# Fitting a minibinder to DNA polymerase IV 2

This site on Paenibacillus DNA polymerase IV 2 posed a mixed chemical problem: nonpolar side chains lay beside loops offering arginines and backbone hydrogen-bonding groups. A binder had to cover the oily surface while supplying partners for the polar groups it enclosed. All structures here, and all gains, losses and unchanged outcomes, were computed rather than measured.

Target sequence: MSKQRVIFLADCQSFYASVEKATHPEYRNRPLVVAGDPARRSGIVLAACPLAKKYGITTAERLGEAMNKCPDLVVVRPRMQEYIKVSLQITGNSTVFYEPG

Starting 74-residue binder: PLTPEQLVAMSPEEMARTPAAELEEAFMRLIDYDDHDEMMRIFAKAGVTSLEGAIERMMEIMQGIMRRAKAEQQ

Predicted starting complex, target first:
Amino acid sequence: MSKQRVIFLADCQSFYASVEKATHPEYRNRPLVVAGDPARRSGIVLAACPLAKKYGITTAERLGEAMNKCPDLVVVRPRMQEYIKVSLQITGNSTVFYEPG
Amino acid sequence: PLTPEQLVAMSPEEMARTPAAELEEAFMRLIDYDDHDEMMRIFAKAGVTSLEGAIERMMEIMQGIMRRAKAEQQ
């Protein structure tokens, strides 16, 4: 994976977690992950905020493992419609997701 | 209906021809698998054999869904 691709991937994960914290101010100071359905505990962690990472939570781990590390963890599912909406509001065609460089 | 296995194997051109709602539905089912090993077997059929690669592929799918949804709103 090239250096530019690694930076791009990290920006995507950061974007998803940032959108969730920005649209839920009650979660601003809470450890948070974007992941699959918490009722199932079987999903995969797609993104983790810096507070969640302090508990040792990493991307790619199972949600149940993450919840065991951090009982107060806020778990949100990906909200693709919200991410689309925020992306359209920011700058239109200049997103790093599609044309890096 | 689109399956998670089909979604993981999609080319960018196939995603561009598939309604964003169908892509999103299949994606949400993919990330809700009960068994990590079963999920990884799905990715392995598409040539993705590491958890880090699977996360990268899922991020690419999410980007494809966003691109398709933006095109639908033109």

The binder initially met the site through helix 3, a short loop, and helices 4 and 5. Each mutant was made from the running best and compared with it. Substitutions always refer to the binder.

## D32Q and Q63V

Predicted affinity was far lower with D32Q and Q63V. Binder Asp32, in helix 3, had paired with target Arg77 and hydrogen-bonded to the backbone of target Asp37, while Gln63 in helix 5 had touched target Cys12. The mutant could not be placed reliably. Losing the charge was a plausible cause, but valine also suits helices poorly.

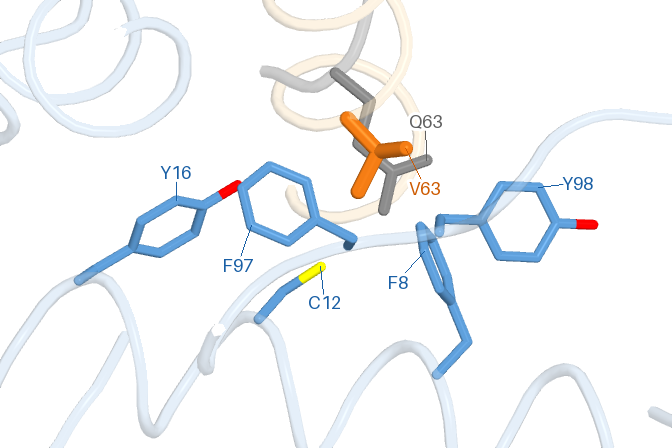
Q63V near target Phe8, Cys12 and Tyr16, with the old side chain gray, the new one orange and target residues blue. Throughout, dashed lines are the polar contacts of just the one model drawn; the text counts only contacts that most of the models share.

## E56R and M59R

E56R with M59R, both in helix 5, made a poorer predicted binder. Binder Glu56 had lacked a consistent partner, whereas Met59 had rested against target Gln13, Tyr16 and Leu46. No dependable pose emerged; putting a charge in that largely nonpolar patch may have been costly.

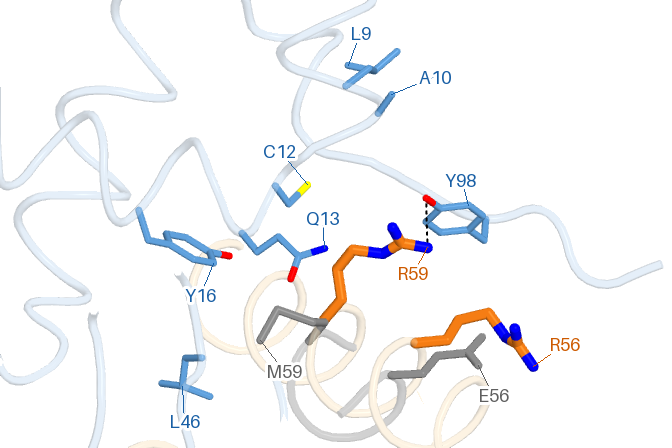
M59R and E56R near target Gln13, Tyr16 and Leu46.

## E24Y

E24Y alone lowered predicted affinity. The helix 3 glutamate had leaned on target Met80. Tyrosine might have been too bulky there, but the mutant's placement was too uncertain to tell.

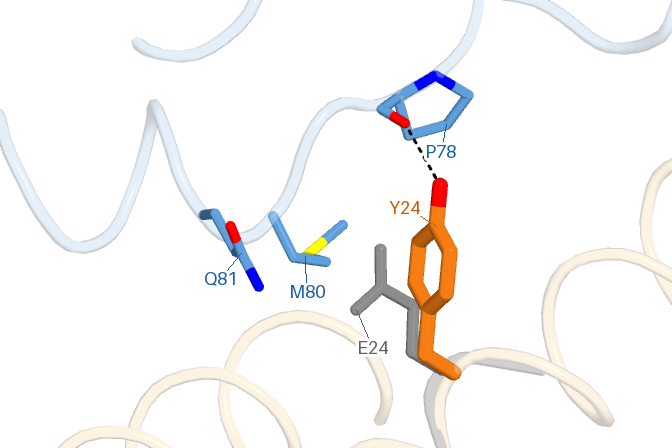
E24Y beside target Pro78, Met80 and Gln81.

## E60R

Predicted affinity was about the same with E60R. Unlike the glutamate, the helix 5 arginine settled against target Phe8, and binder Asp37 gained a salt bridge to target Arg62. These additions brought no clear benefit, and the starting design remained the running best.

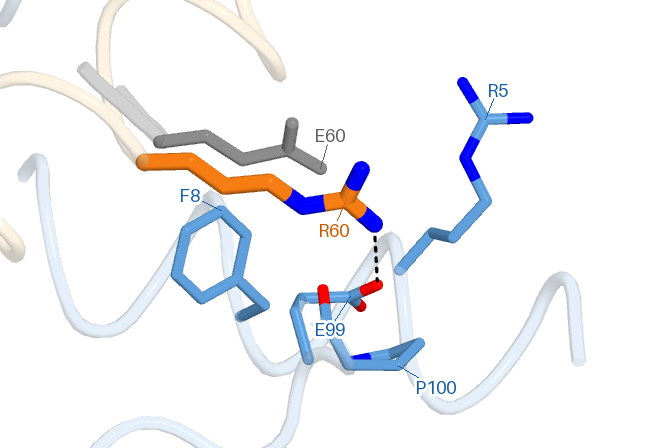
E60R near target Arg5 and Phe8.

## M59L

M59L left predicted affinity essentially unchanged and was not kept. Leucine retained target Gln13 and Tyr16 but no longer reached Leu46, suggesting that a shorter nonpolar side chain sufficed.

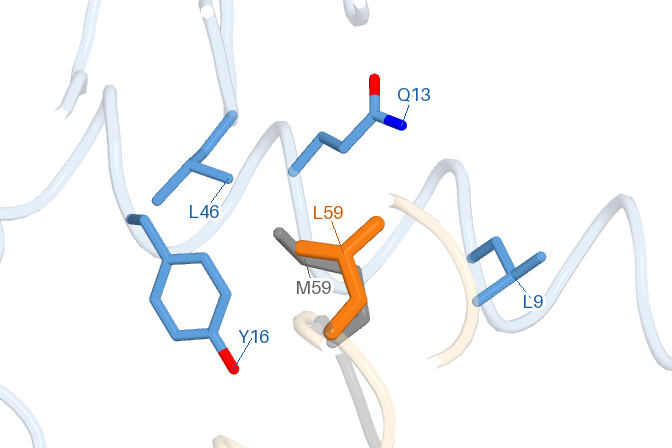
M59L among target Gln13, Tyr16 and Leu46.

## D32W and E60Q

The mutant carrying D32W and E60Q was a poorer predicted binder, with no trustworthy pose. Binder position 60 had already tolerated arginine, so suspicion fell on tryptophan, which could not reproduce the aspartate's salt bridge to target Arg77.

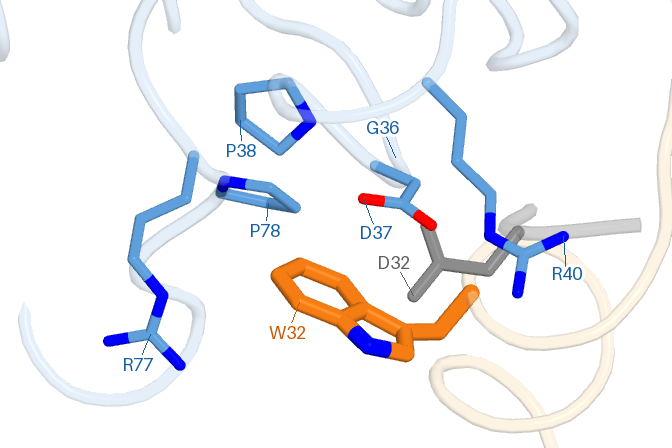
D32W near target Asp37, Arg40 and Arg77.

## L51A and M58S

L51A and M58S together raised predicted affinity and became the running best. In helix 5, Leu51 had pressed on target Ala60, and Met58 on target Ile44 and Leu46; their replacements only grazed Ala60 and Leu46, respectively. Binder Ile55 gained target Leu46 and Thr59, and binder Asp37 paired with target Arg62. Smaller side chains may have let the helix seat better, though neither substitution was tested alone.

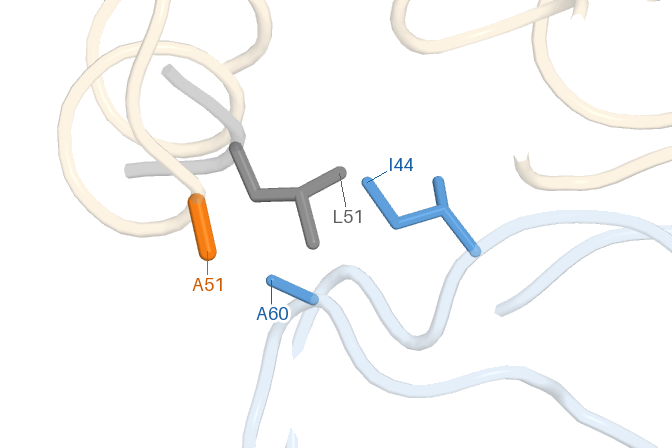
L51A beside target Ile44 and Ala60.

## A51F and Q63N

Predicted affinity fell with A51F and Q63N. Phenylalanine reached target Ala60 and Glu61, and asparagine hydrogen-bonded to target Tyr16, which glutamine had only brushed. However, binder Ile55 lost target Leu46 and Ala60. The ring may have propped the helix away, trading useful packing for peripheral contacts.

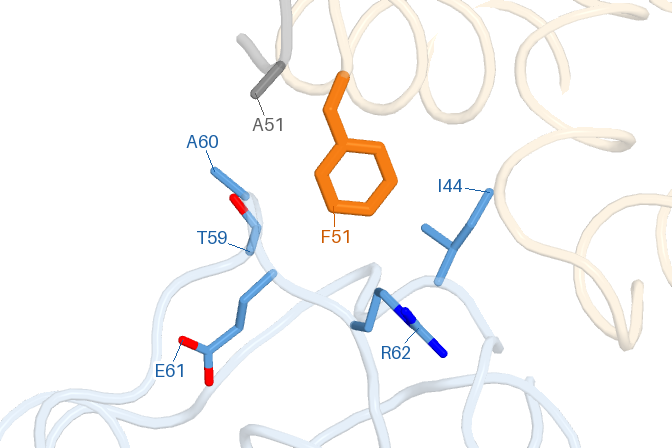
A51F near target Ala60, Glu61 and Arg62.

## D35L and M62I

D35L with M62I gave a far poorer predicted binder that lacked a reliable pose. Binder Asp35, in the loop, had scarcely met target Ser42, but Met62 in helix 5 had spanned target Tyr16, Met80 and Tyr83. Branched isoleucine may have fitted badly there, although removing the loop's charge could also have mattered.

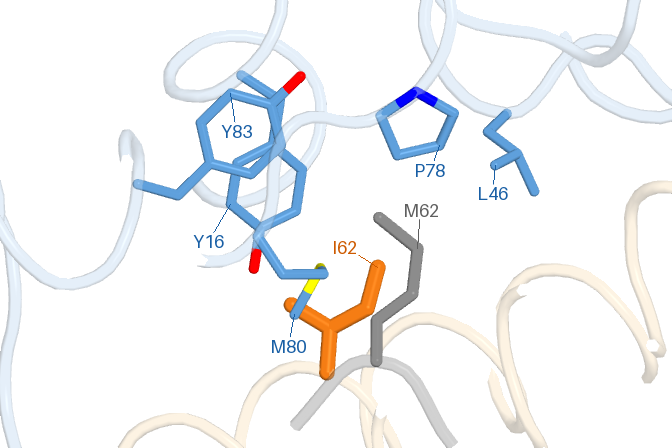
M62I among target Tyr16, Met80 and Tyr83.

## I55L

Predicted affinity was much higher with I55L, the new running best. Leucine kept target Leu46, Thr59 and Ala60 while releasing Ile44. Binder His36 gained a hydrogen bond to the backbone of target Gly43, and binder Glu56 a salt bridge to target Arg5; binder Met39 and Met66 lost target Ile44 and Tyr16, respectively. Moving the side-chain branch away from the backbone probably improved the fit, and leucine also favors helices more.

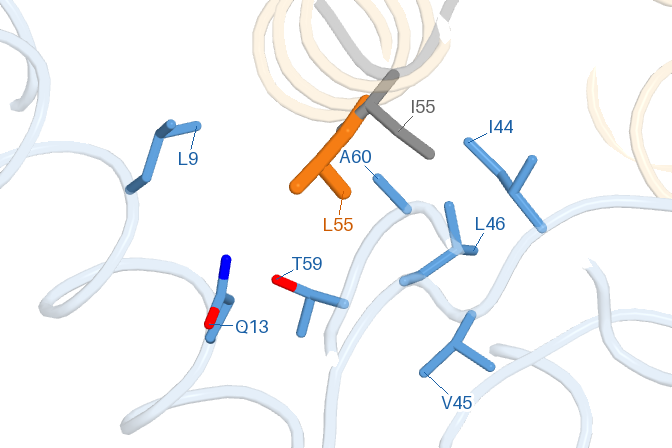
I55L among target Ile44, Leu46, Thr59 and Ala60.

## Y33W and D37T

Combining Y33W and D37T lowered predicted affinity sharply. The backbone of binder Tyr33, in the loop, had hydrogen-bonded to target Ser42, and binder Asp37 in helix 4 had paired with target Arg62. Threonine removed that charge and tryptophan added bulk, but with the pose unresolved, their effects could not be separated.

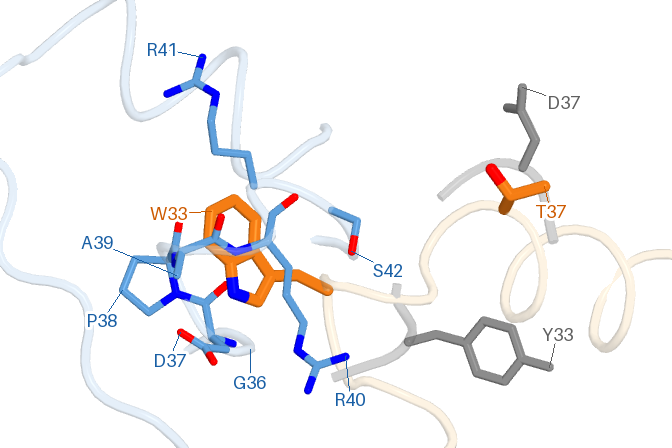
Y33W and D37T laid onto the earlier design's pose, near target Arg40, Arg41 and Ser42.

## E56Y

E56Y was neither a better nor a poorer predicted binder and was not kept. Glutamate had paired with target Arg5 and touched Leu9; tyrosine lay against Arg5, Phe8 and Leu9. Aromatic packing apparently compensated for the salt bridge.

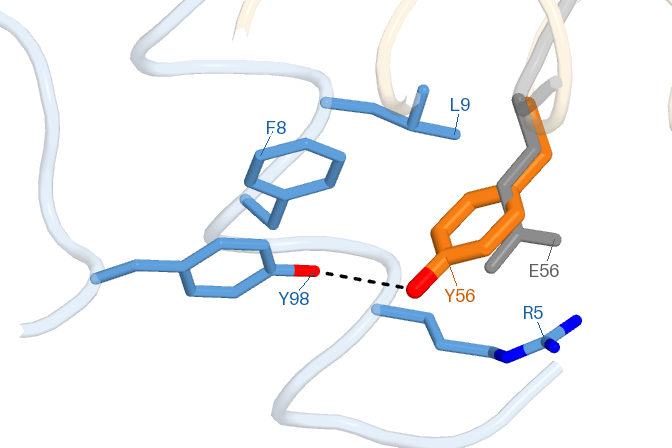
E56Y beside target Arg5, Phe8 and Leu9.

## D34E and L55I

Predicted affinity was far lower with D34E and L55I. Lengthening the binder's loop aspartate exchanged its salt bridge to target Arg40 for a backbone hydrogen bond to target Ser42. Isoleucine regained target Ile44 but lost Thr59, and the interactions with target Gly43 and Arg5 that had accompanied leucine disappeared. Reversing I55L probably explained much of the decline.

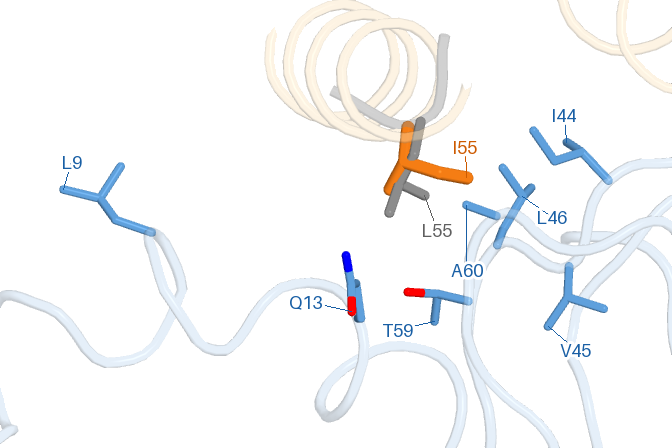
L55I among target Ile44, Leu46, Thr59 and Ala60.

## D32I and M59L

D32I plus M59L yielded a poorer predicted binder. Isoleucine still touched target Arg77 but lost the salt bridge and the hydrogen bonds involving target Asp37 and Arg40. Binder Met59 had by then reached target Phe8, Leu9, Cys12, Tyr16 and Leu46; leucine kept only Tyr16. Since M59L had been neutral earlier, losing the aspartate seemed the likelier cause.

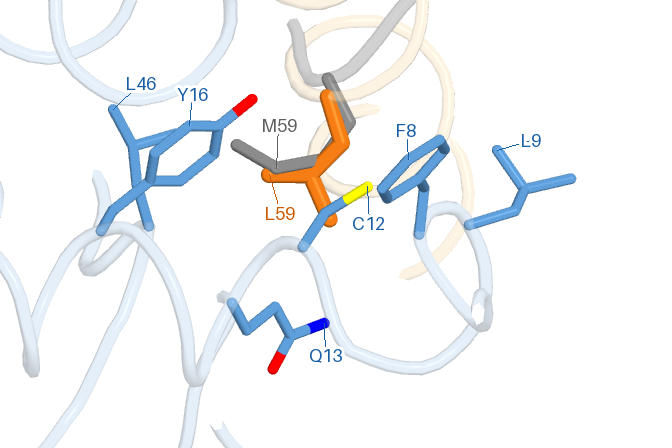
M59L near target Phe8, Leu9, Cys12, Tyr16 and Leu46.

## I31V and M62L

Predicted affinity dropped with I31V and M62L. In helix 3, valine kept target Pro78 but lost Gly36 and Leu46. Leucine retained target Tyr16 and Met80 but lost Pro78 and Tyr83. Both replacements apparently had too little reach, despite new packing by binder Phe27 on target Pro78 and Met80.

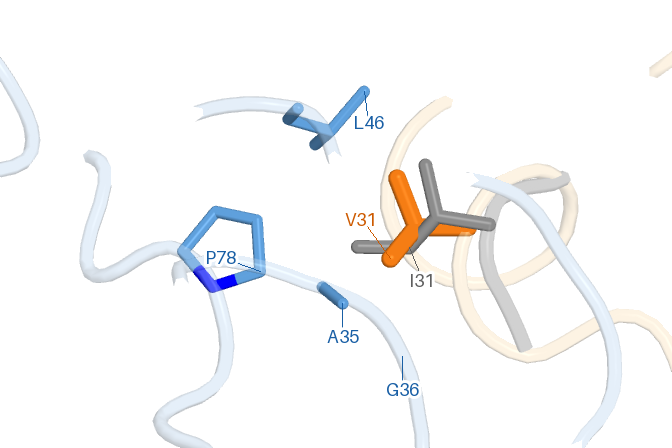
I31V near target Gly36, Leu46 and Pro78.

## E24D and M59L

E24D with M59L produced a better predicted binder, which became the running best. Aspartate largely withdrew from target Met80, which binder Phe27 now contacted. Leucine traded methionine's broad contacts for target Gln13 and Tyr16. Binder Met66 regained Tyr16, and binder His36 switched its hydrogen bond from the backbone of target Gly43 to that of Ser42. The shorter acid may have made room for Phe27, but neither substitution was isolated in this background.

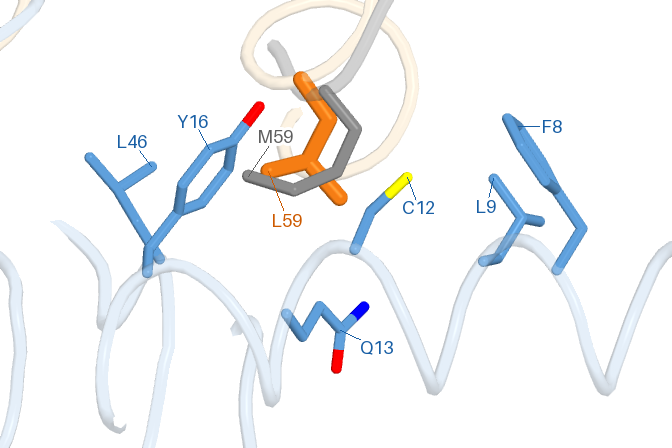
M59L near target Gln13, Tyr16 and Leu46.

## D24E and M39R

Predicted affinity was lower with D24E and M39R. Glutamate returned to target Met80 and hydrogen-bonded to target Gln81, while binder Phe27 lost Met80. In helix 4, Met39 had touched target Gly43; arginine instead met target Ile44 and bonded to the Ser42 backbone, which binder His36 released. Both new side chains may simply have displaced useful interactions.

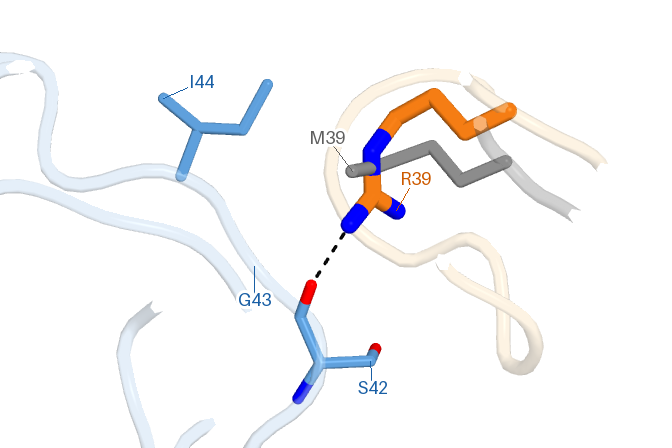
M39R beside target Ser42, Gly43 and Ile44.

## D24Q and D32T

D24Q and D32T made a much poorer predicted binder. Glutamine restored fuller contact with target Met80. Threonine touched target Gly36 and Arg77 but lost the aspartate's salt bridge and hydrogen bonds, and binder His36 shifted from target Ser42 back to Gly43. Losing the polar anchor probably hurt, though glutamine may have contributed.

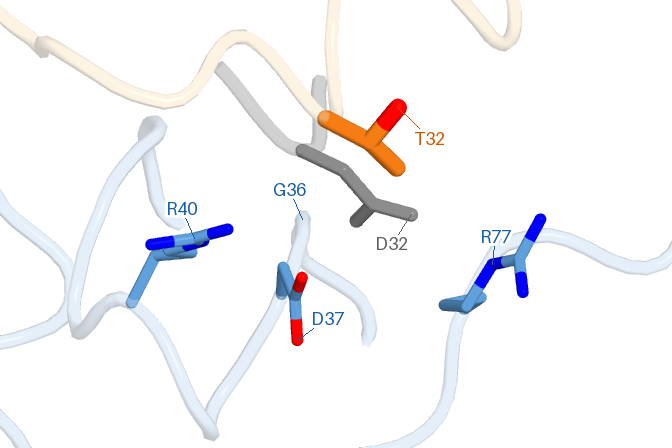
D32T near target Gly36, Asp37, Arg40 and Arg77.

## The resulting design

The overall best carried E24D, L51A, I55L, M58S and M59L. It was a far better predicted binder than the starting design, with a confidently modelled interface.

Final sequence: PLTPEQLVAMSPEEMARTPAAELDEAFMRLIDYDDHDEMMRIFAKAGVTSAEGALERSLEIMQGIMRRAKAEQQ

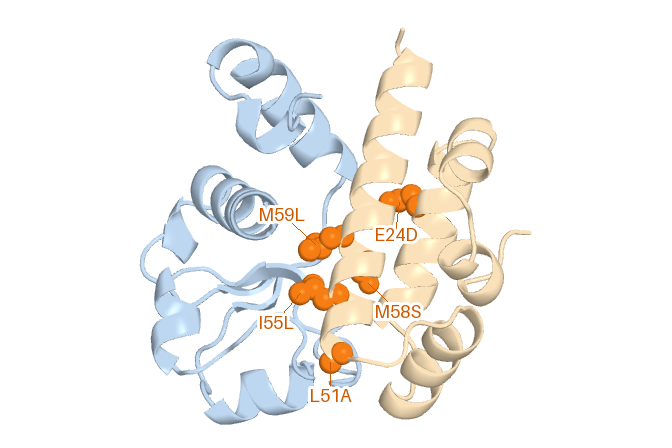
The final complex, with the target pale blue, the binder pale orange and the side chains that differ from the start as orange spheres.

## What this target wants from a binder

The predictions favored binder aspartates at 32, 34 and 37, facing target Arg77, Arg40 and Arg62, with binder Tyr33 and His36 hydrogen-bonding to target Ser42. Every mutant lacking Asp32 fared worse, although each carried a second substitution.

For packing, the clearest preference was leucine over isoleucine at binder position 55, against target Leu46, Thr59 and Ala60. The predictions also favored keeping binder Ile31 against target Gly36 and Pro78, and binder Met62 across target Tyr16, Met80 and Tyr83, alongside the unvaried Met66. Binder position 59 accepted methionine or leucine, while 56 and 60 tolerated changes in charge.

Small side chains at binder positions 24, 51 and 58 were favored, on evidence from paired substitutions. The predictions argued against tyrosine at 24 and, less directly, phenylalanine at 51, arginine at 39 or 59, and shorter side chains at 31 and 62. Added contacts were not enough to raise predicted affinity, particularly when neighboring interactions were lost.